The target is the CRISPR-associated endoribonuclease Cas2.

Target sequence: MAYLVDYDIADPKRLRKVAWACEDFGLRKQYSVFFCRLSATDLVRLRSRLYDIVDLDRDQVLFRATLQAVRGPDQGNRAADRAA

Starting nanobody, numbered sequentially along the chain: DVQLVESGGGLVQPGGSLRLSCAASGRTFSDNSMGWFRQAPGKEREFVVAIIGGIIQNDAVSLEGRFTISRDNAKNTVYLQINSLRPEDTAVYYCASSPRRNFRLIGRAAGYTYWGQGTLVTVSS

Every structure and binding outcome here comes from prediction, and none has been measured.

## Mutant 1: F103W

The first mutant is F103W, and the predicted verdict is an improved binder. In the binder's CDR3, F103 lies against the target's helical residues R47, S48 and Y51, with a backbone hydrogen bond to R47. Tryptophan keeps all of this and also reaches V44. The larger ring probably helps by covering more of the helix, even though the binder's R101 loses its salt bridge to target D52. F103W joins the template, the best design so far, on which each new mutant is built.

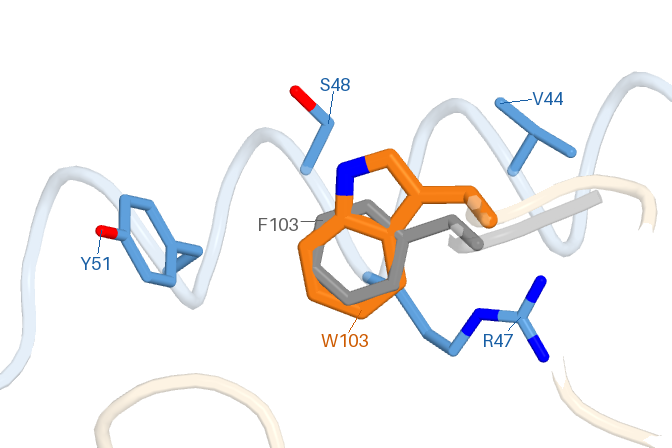
F103W with target V44, R47, S48 and Y51, showing the old side chain in gray, the new one in orange and the target in blue. Dashes in these pictures mark polar contacts in a single prediction; the description keeps to bonds found in a majority of the models.

## Mutant 2: Q57L

Q57L makes the binder bind much worse in the prediction. In CDR2, Q57 hydrogen-bonds to the target's R47 and to the backbone of F63. Leucine's side chain can make neither bond, but the mutant cannot be placed reliably on the target, so we cannot tell whether the lost bonds or the new shape are responsible. The template keeps Q57.

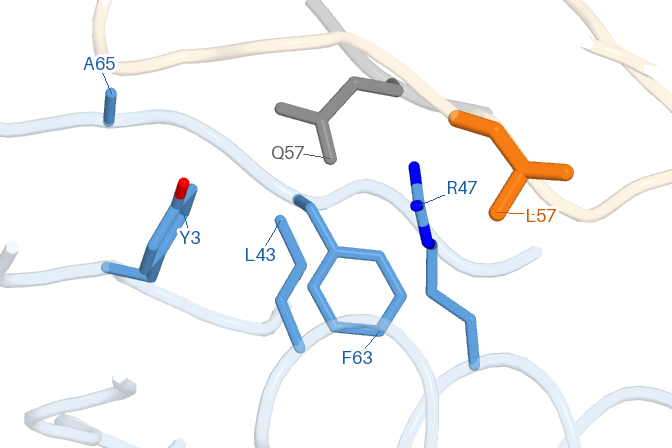
Q57L with target Y3, L43, R47, F63 and A65.

## Mutant 3: N58D

What N58D does to predicted binding is strengthen it. N58, also in CDR2, forms a backbone hydrogen bond with F63 on a target strand. Aspartate preserves that bond, rests against L62 and R64, and forms a salt bridge with R64. Since the two side chains are nearly the same shape, the new negative charge beside an arginine is the likely source of the gain. N58D is carried forward.

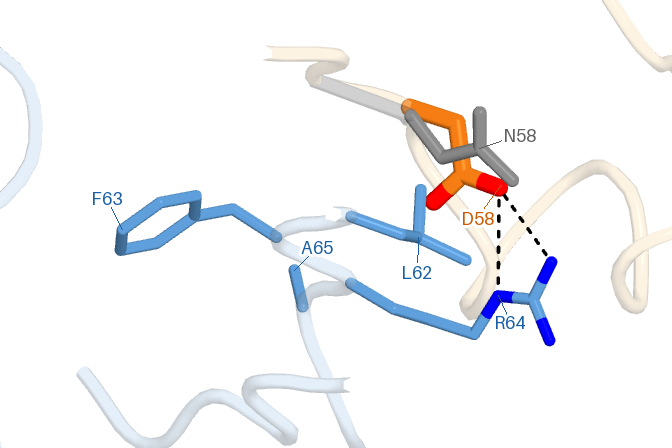
N58D with target L62, F63, R64 and A65.

## Mutant 4: I56V/D58R

Next we evaluate I56V/D58R, which is predicted to bind more weakly than the template. The binder's I56 sits against target Q60 and L62 while its backbone pairs with V61 and F63, and the smaller valine retains these contacts. R58 keeps its packing and backbone bond, but the salt bridge gives way to a positive charge close to target R64. Repulsion is a plausible cost, although the two mutations cannot be separated here. Neither is kept.

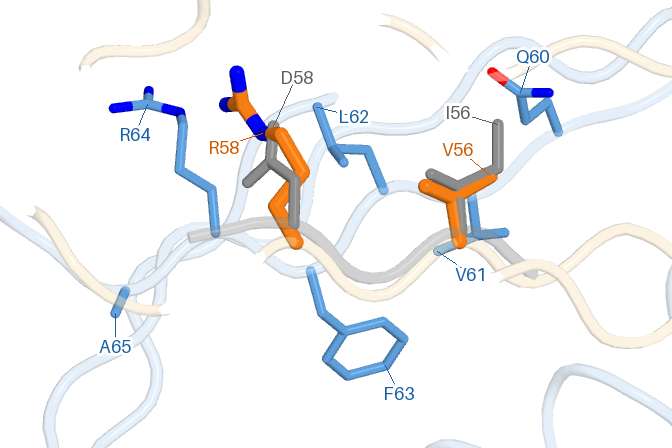
I56V/D58R with the target stretch from Q60 to A65.

## Mutant 5: I56Y

For I56Y, the computed verdict is a severely impaired binder. Isoleucine branches at its β-carbon, which suits the extended backbone that pairs with target V61 and F63. Tyrosine lacks that branch and may be too bulky to lie against Q60 and L62. This remains a guess, because the prediction finds no dependable binding pose. I56 stays.

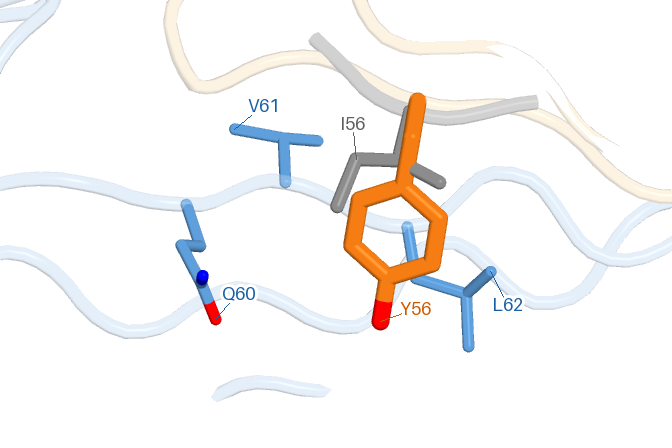
I56Y with target Q60, V61 and L62.

## Mutant 6: I56L/D58S

Together, I56L/D58S make the modelled binding much worse. L56 reproduces the contacts of isoleucine. S58 forms backbone bonds with target F63 and A65, but gives up the packing against L62 and R64 as well as the salt bridge. The binder's framework residue V61 also loses touch with target T66. Either the missing charge or leucine's weaker preference for strands could contribute, and the template is unchanged.

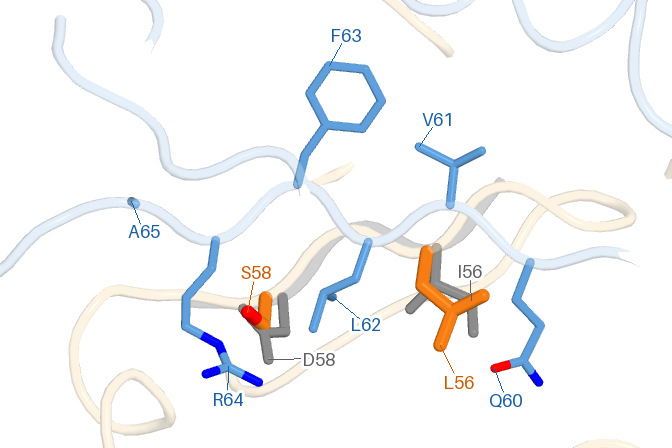
I56L/D58S with target Q60, V61, L62, F63, R64 and A65.

## Mutant 7: Q57I

The predicted effect of Q57I is to strengthen binding greatly. Glutamine's hydrogen bonds to target R47 and F63 disappear, and isoleucine leans against R47 instead. The surroundings rearrange: the binder's D59 gains a salt bridge to R47, while I55 loses its contact with that arginine and W103 loses its backbone bond to it.

Compare this with Q57L. Both mutations remove the same polar group, so neither that loss nor hydrophobicity alone explains the opposite results. A reasonable inference is that shape matters, with β-branched isoleucine supporting the strand-like backbone and leaving R47 available to the binder's D59. Q57I enters the template.

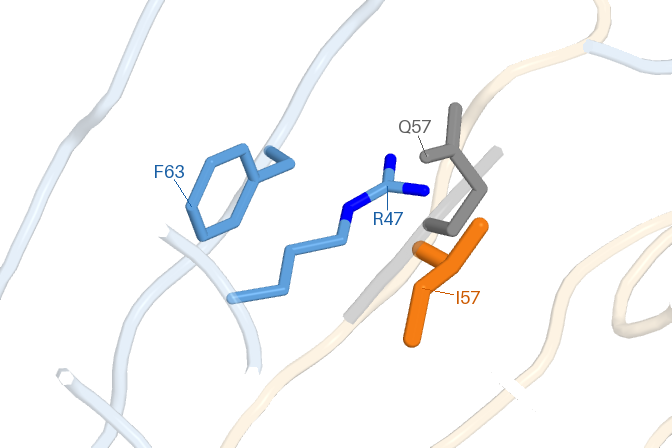
Q57I with target R47 and F63, the old binder laid onto the new pose.

## Mutant 8: R104E

When R104E is evaluated, it is predicted to bind about as strongly as the template. This CDR3 position only grazes target V44, whether it holds arginine or glutamate. Neither side chain has a charged partner on the target, which may be why reversing the charge matters so little. The template retains R104.

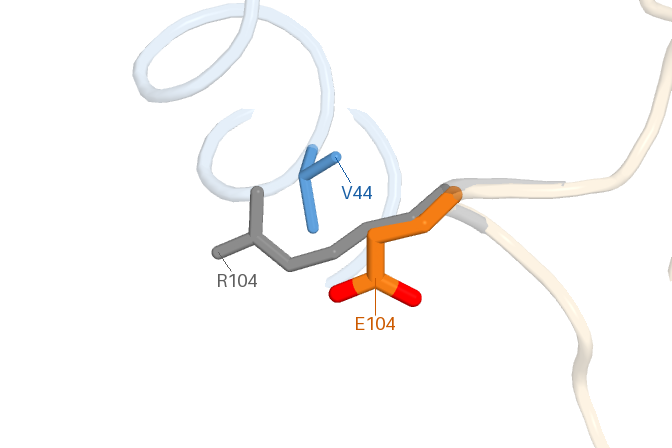
R104E with target V44.

## Mutant 9: I52V/R104E

The verdict on I52V/R104E is a binder with improved predicted affinity. In CDR2, I52 rests on target Y51, and valine does the same with one carbon fewer. E104 again only brushes V44. Because R104E alone made little difference, I52V is the likelier contributor, though it may depend on the combination. The contacts themselves do not explain the gain. Both mutations are carried forward.

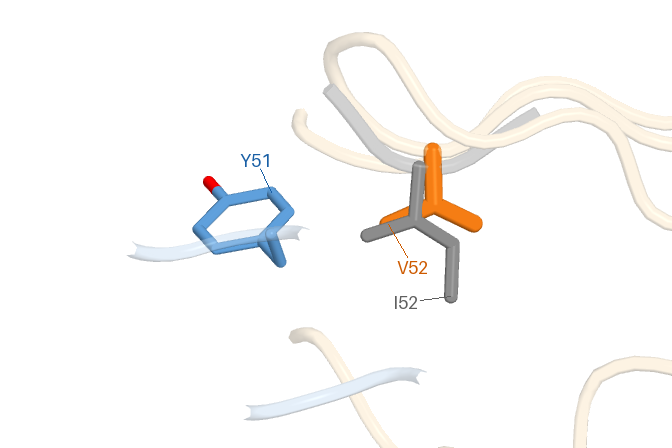
I52V with target Y51.

## Mutant 10: G54H

G54H is expected to make the binder bind far worse. G54 in CDR2 meets the target through a backbone hydrogen bond to V61. Histidine keeps the bond and adds contacts with target L56 and Q60, but the binder's framework residue N73 loses its hydrogen bond to target D57. Glycine can adopt backbone angles and close approaches that other residues find costly, so the added ring may strain or crowd this spot. G54 is retained.

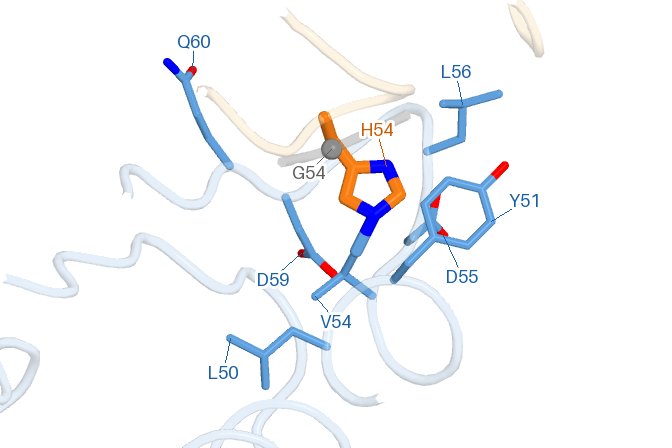
G54H with target L50, Y51, V54, D55, L56, D59 and Q60.

## Mutant 11: G53D

What G53D does to computed binding is weaken it sharply. The binder's G53 makes only glancing contact with target Y51 and L56, and with aspartate there the complex has no trustworthy pose. The loop may need glycine's flexibility, or a negative charge may be unwelcome near target D52. Light contact is evidently no guarantee that a position is free to change. The template keeps G53.

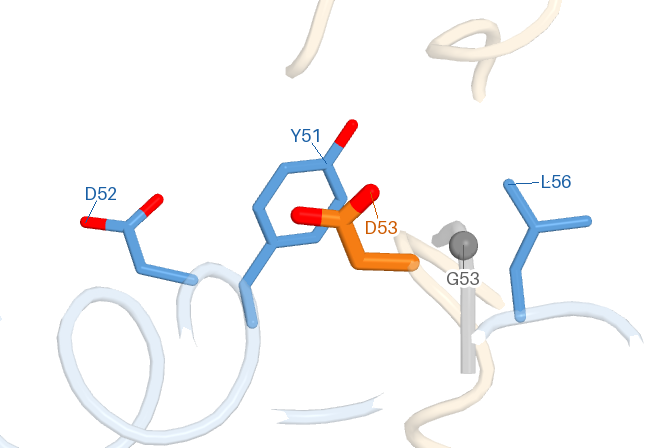
G53D with target Y51, D52 and L56, the variant laid onto the earlier design's pose.

## Mutant 12: G54N

On evaluation, G54N is predicted to bind more weakly than the template. Asparagine preserves glycine's backbone bond to target V61, touches V54, L56 and D59, and hydrogen-bonds to the backbone of D55 and D59. As with histidine, the bond from binder N73 to target D57 is lost. The penalty is milder this time, perhaps because asparagine better tolerates glycine-like backbone angles or because its new bonds repay part of the cost. The mutation is dropped.

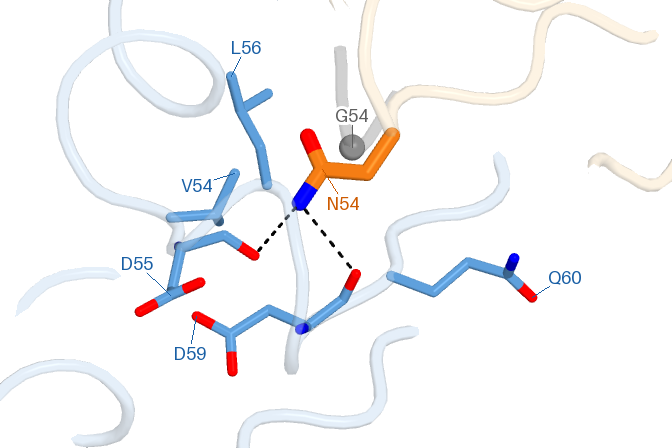
G54N with target V54, D55, L56, D59 and Q60.

## Mutant 13: R101F

R101F receives the predicted verdict of a roughly equivalent binder. In the current template, R101 of CDR3 both lies against target Y51 and hydrogen-bonds to it. Phenylalanine keeps only the packing, while the binder's W103 picks up a hydrogen bond to target S48. These changes may offset each other, and they suggest that covering Y51 does not require a positive charge. R101 stays in the template.

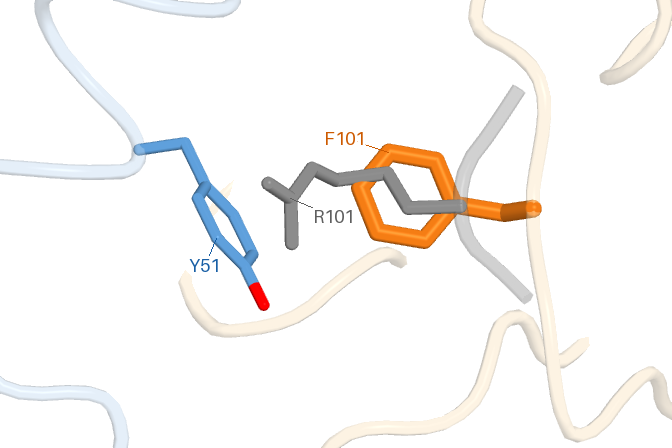
R101F with target Y51.

## Mutant 14: D58T

D58T makes predicted binding much worse. Threonine keeps the backbone bonds that D58 now makes with target F63 and A65, and it still touches R64, but it cannot form the salt bridge. With no second mutation to confuse matters, this supports the inference from N58D that the negative charge is valuable. It also shows that β-branching does not help everywhere along this stretch of CDR2. D58 remains.

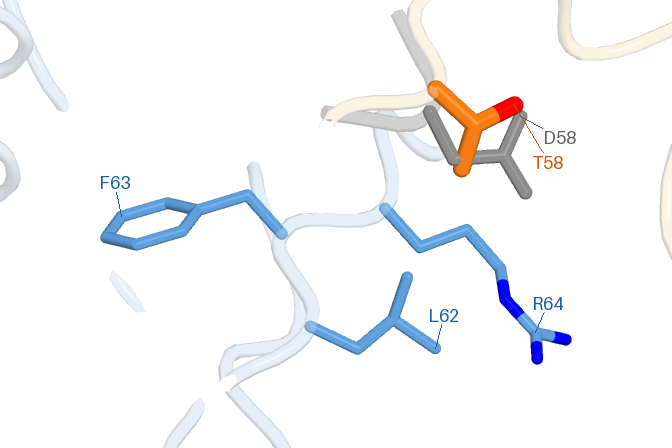
D58T with target L62, F63 and R64.

## Mutant 15: G54L

The modelled effect of G54L is to weaken binding greatly. The backbone bond to target V61 survives, and leucine presses against target D57, R58, D59 and Q60, a polar and mostly charged stretch that offers little to a greasy side chain. Histidine, asparagine and leucine all add contacts here, and all fare worse than glycine. The simplest shared explanation is that the site favors glycine's small size or backbone freedom, and G54 stays.

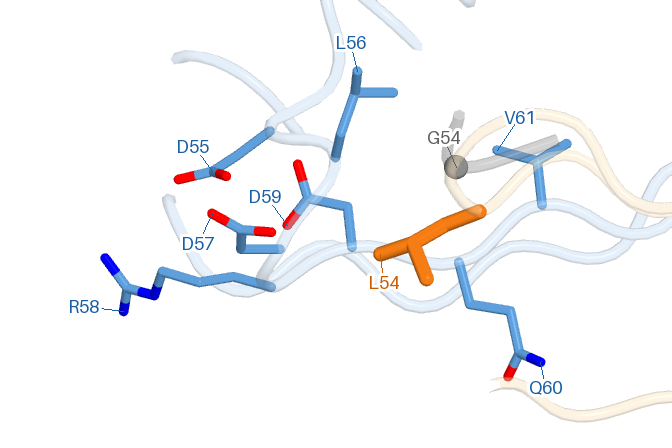
G54L with the target stretch from D55 to V61.

## Mutant 16: W103I

We evaluate W103I and find it predicted to bind far more weakly than the template. Tryptophan spans target V44, R47, S48 and Y51, whereas isoleucine reaches only V44 and R47. Elsewhere, binder S30 comes against target L56, binder D31 hydrogen-bonds to Y51, and R101 trades its bond to Y51 for a salt bridge with D52. These gains do not make up the difference. The order of tryptophan, phenylalanine and isoleucine suggests that the helix rewards a broad aromatic face, and W103 is kept.

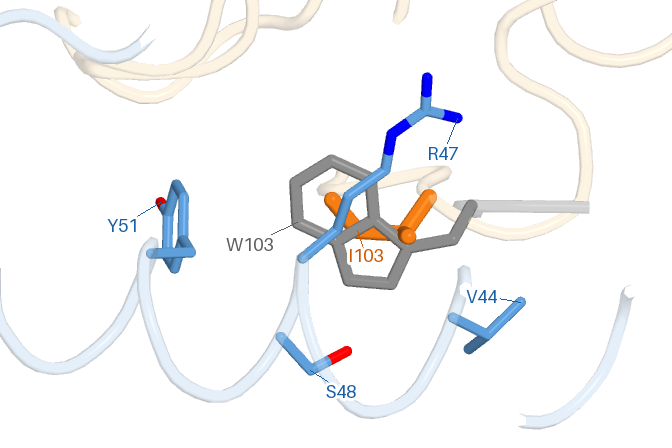
W103I with target V44, R47, S48 and Y51.

## Mutant 17: I55L

For I55L, the computed verdict is an essentially equivalent binder. I55 of CDR2 nestles between the target's helix and strand, against L50, Y51, V61 and F63. Leucine fills the same hydrophobic site and also touches R47. Unlike position 57, this one appears to accept either isomer. With no clear gain, the template keeps I55.

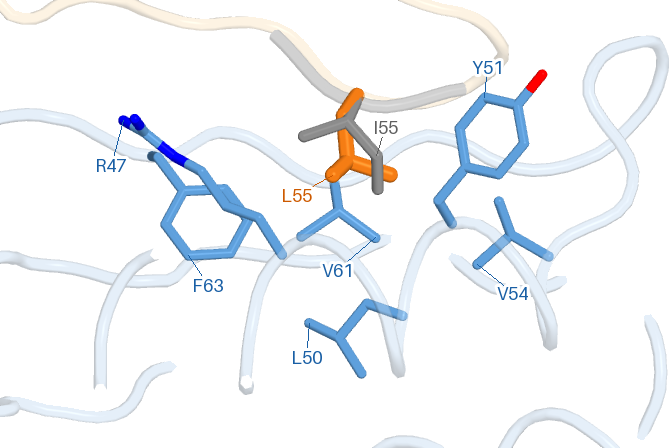
I55L with target R47, L50, Y51, V54, V61 and F63.

## Mutant 18: I51L

I51L leaves the binder's predicted binding about the same. I51, at the start of CDR2, only skims target Q60, and leucine makes no consistent contact with the target. A conservative exchange at such a peripheral position probably has little to disturb. It is not adopted.

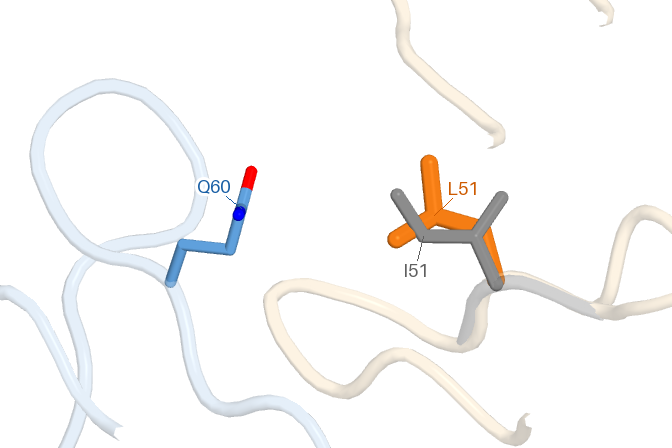
I51L with target Q60.

## Mutant 19: I57F

What I57F does to expected binding is weaken it substantially. Phenylalanine lies against target R47 as isoleucine does, but binder V52 loses contact with Y51 and W103 loses contact with V44. The ring may push the binder out of its close fit along the helix. As with leucine, a hydrophobic side chain without β-branching does poorly here, and I57 is retained.

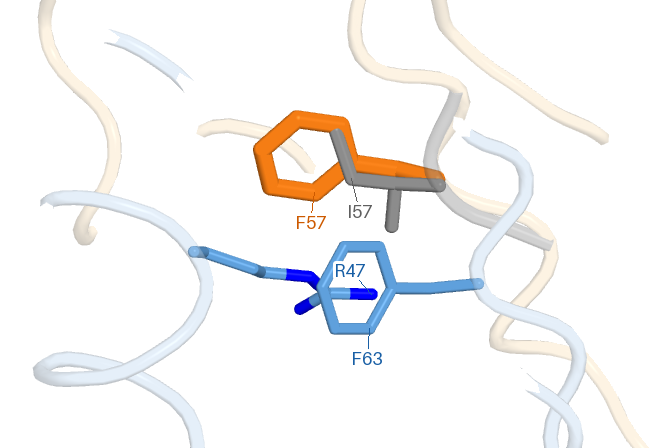
I57F with target R47 and F63.

## The final design

The best design overall is mutant 9, which carries I52V/Q57I/N58D/F103W/R104E. It is predicted to bind far better than the starting nanobody, and its interface is modelled with confidence.

Final sequence: DVQLVESGGGLVQPGGSLRLSCAASGRTFSDNSMGWFRQAPGKEREFVVAIVGGIIIDDAVSLEGRFTISRDNAKNTVYLQINSLRPEDTAVYYCASSPRRNWELIGRAAGYTYWGQGTLVTVSS

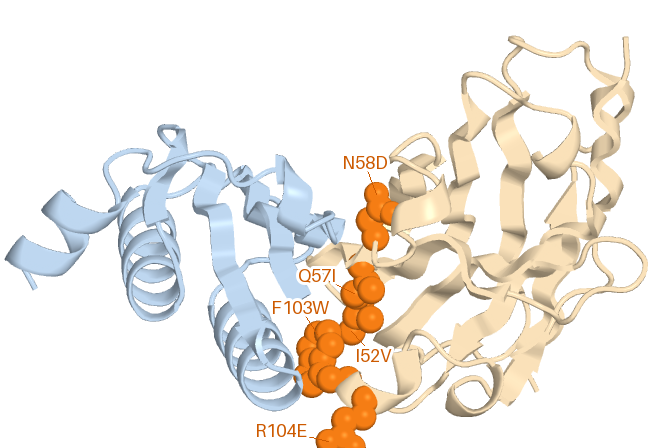
The whole final complex, with the target in pale blue, the binder in pale orange and the side chains that differ from the start as orange spheres.

## What Cas2 wants from a binder

The predictions favor a CDR2 that pairs with the target's strand, using the backbones of G54, I56 and D58 to bond with target V61, F63 and A65. Along this stretch, position 55 suits isoleucine or leucine in the hydrophobic site formed by target L50, Y51, V61 and F63. Isoleucine does best among the residues tried at 56 and 57, although valine and leucine at 56 appear only alongside a second mutation. Aspartate at 58 pairs with target R64, and the binder's D59 pairs with R47 while touching Y3.

On the helix, the predictions favor tryptophan at 103, spread across target V44, R47, S48 and Y51. Y51 is further covered by valine at 52 and by either arginine or phenylalanine at 101. The framework adds contacts from binder V61 to target A65, T66 and L67, and from N73 to target D57, though neither position is varied here. Positions 51 and 104 tolerate the substitutions tried.

The changes to avoid, according to these predictions, are replacing G53 or G54, putting tyrosine at 56 or leucine or phenylalanine at 57, removing the negative charge at 58, and shrinking the aromatic side chain at 103. Extra contacts alone are a poor guide, since the favored designs seem to be those whose side chains fit without disturbing CDR2's place along the target strand.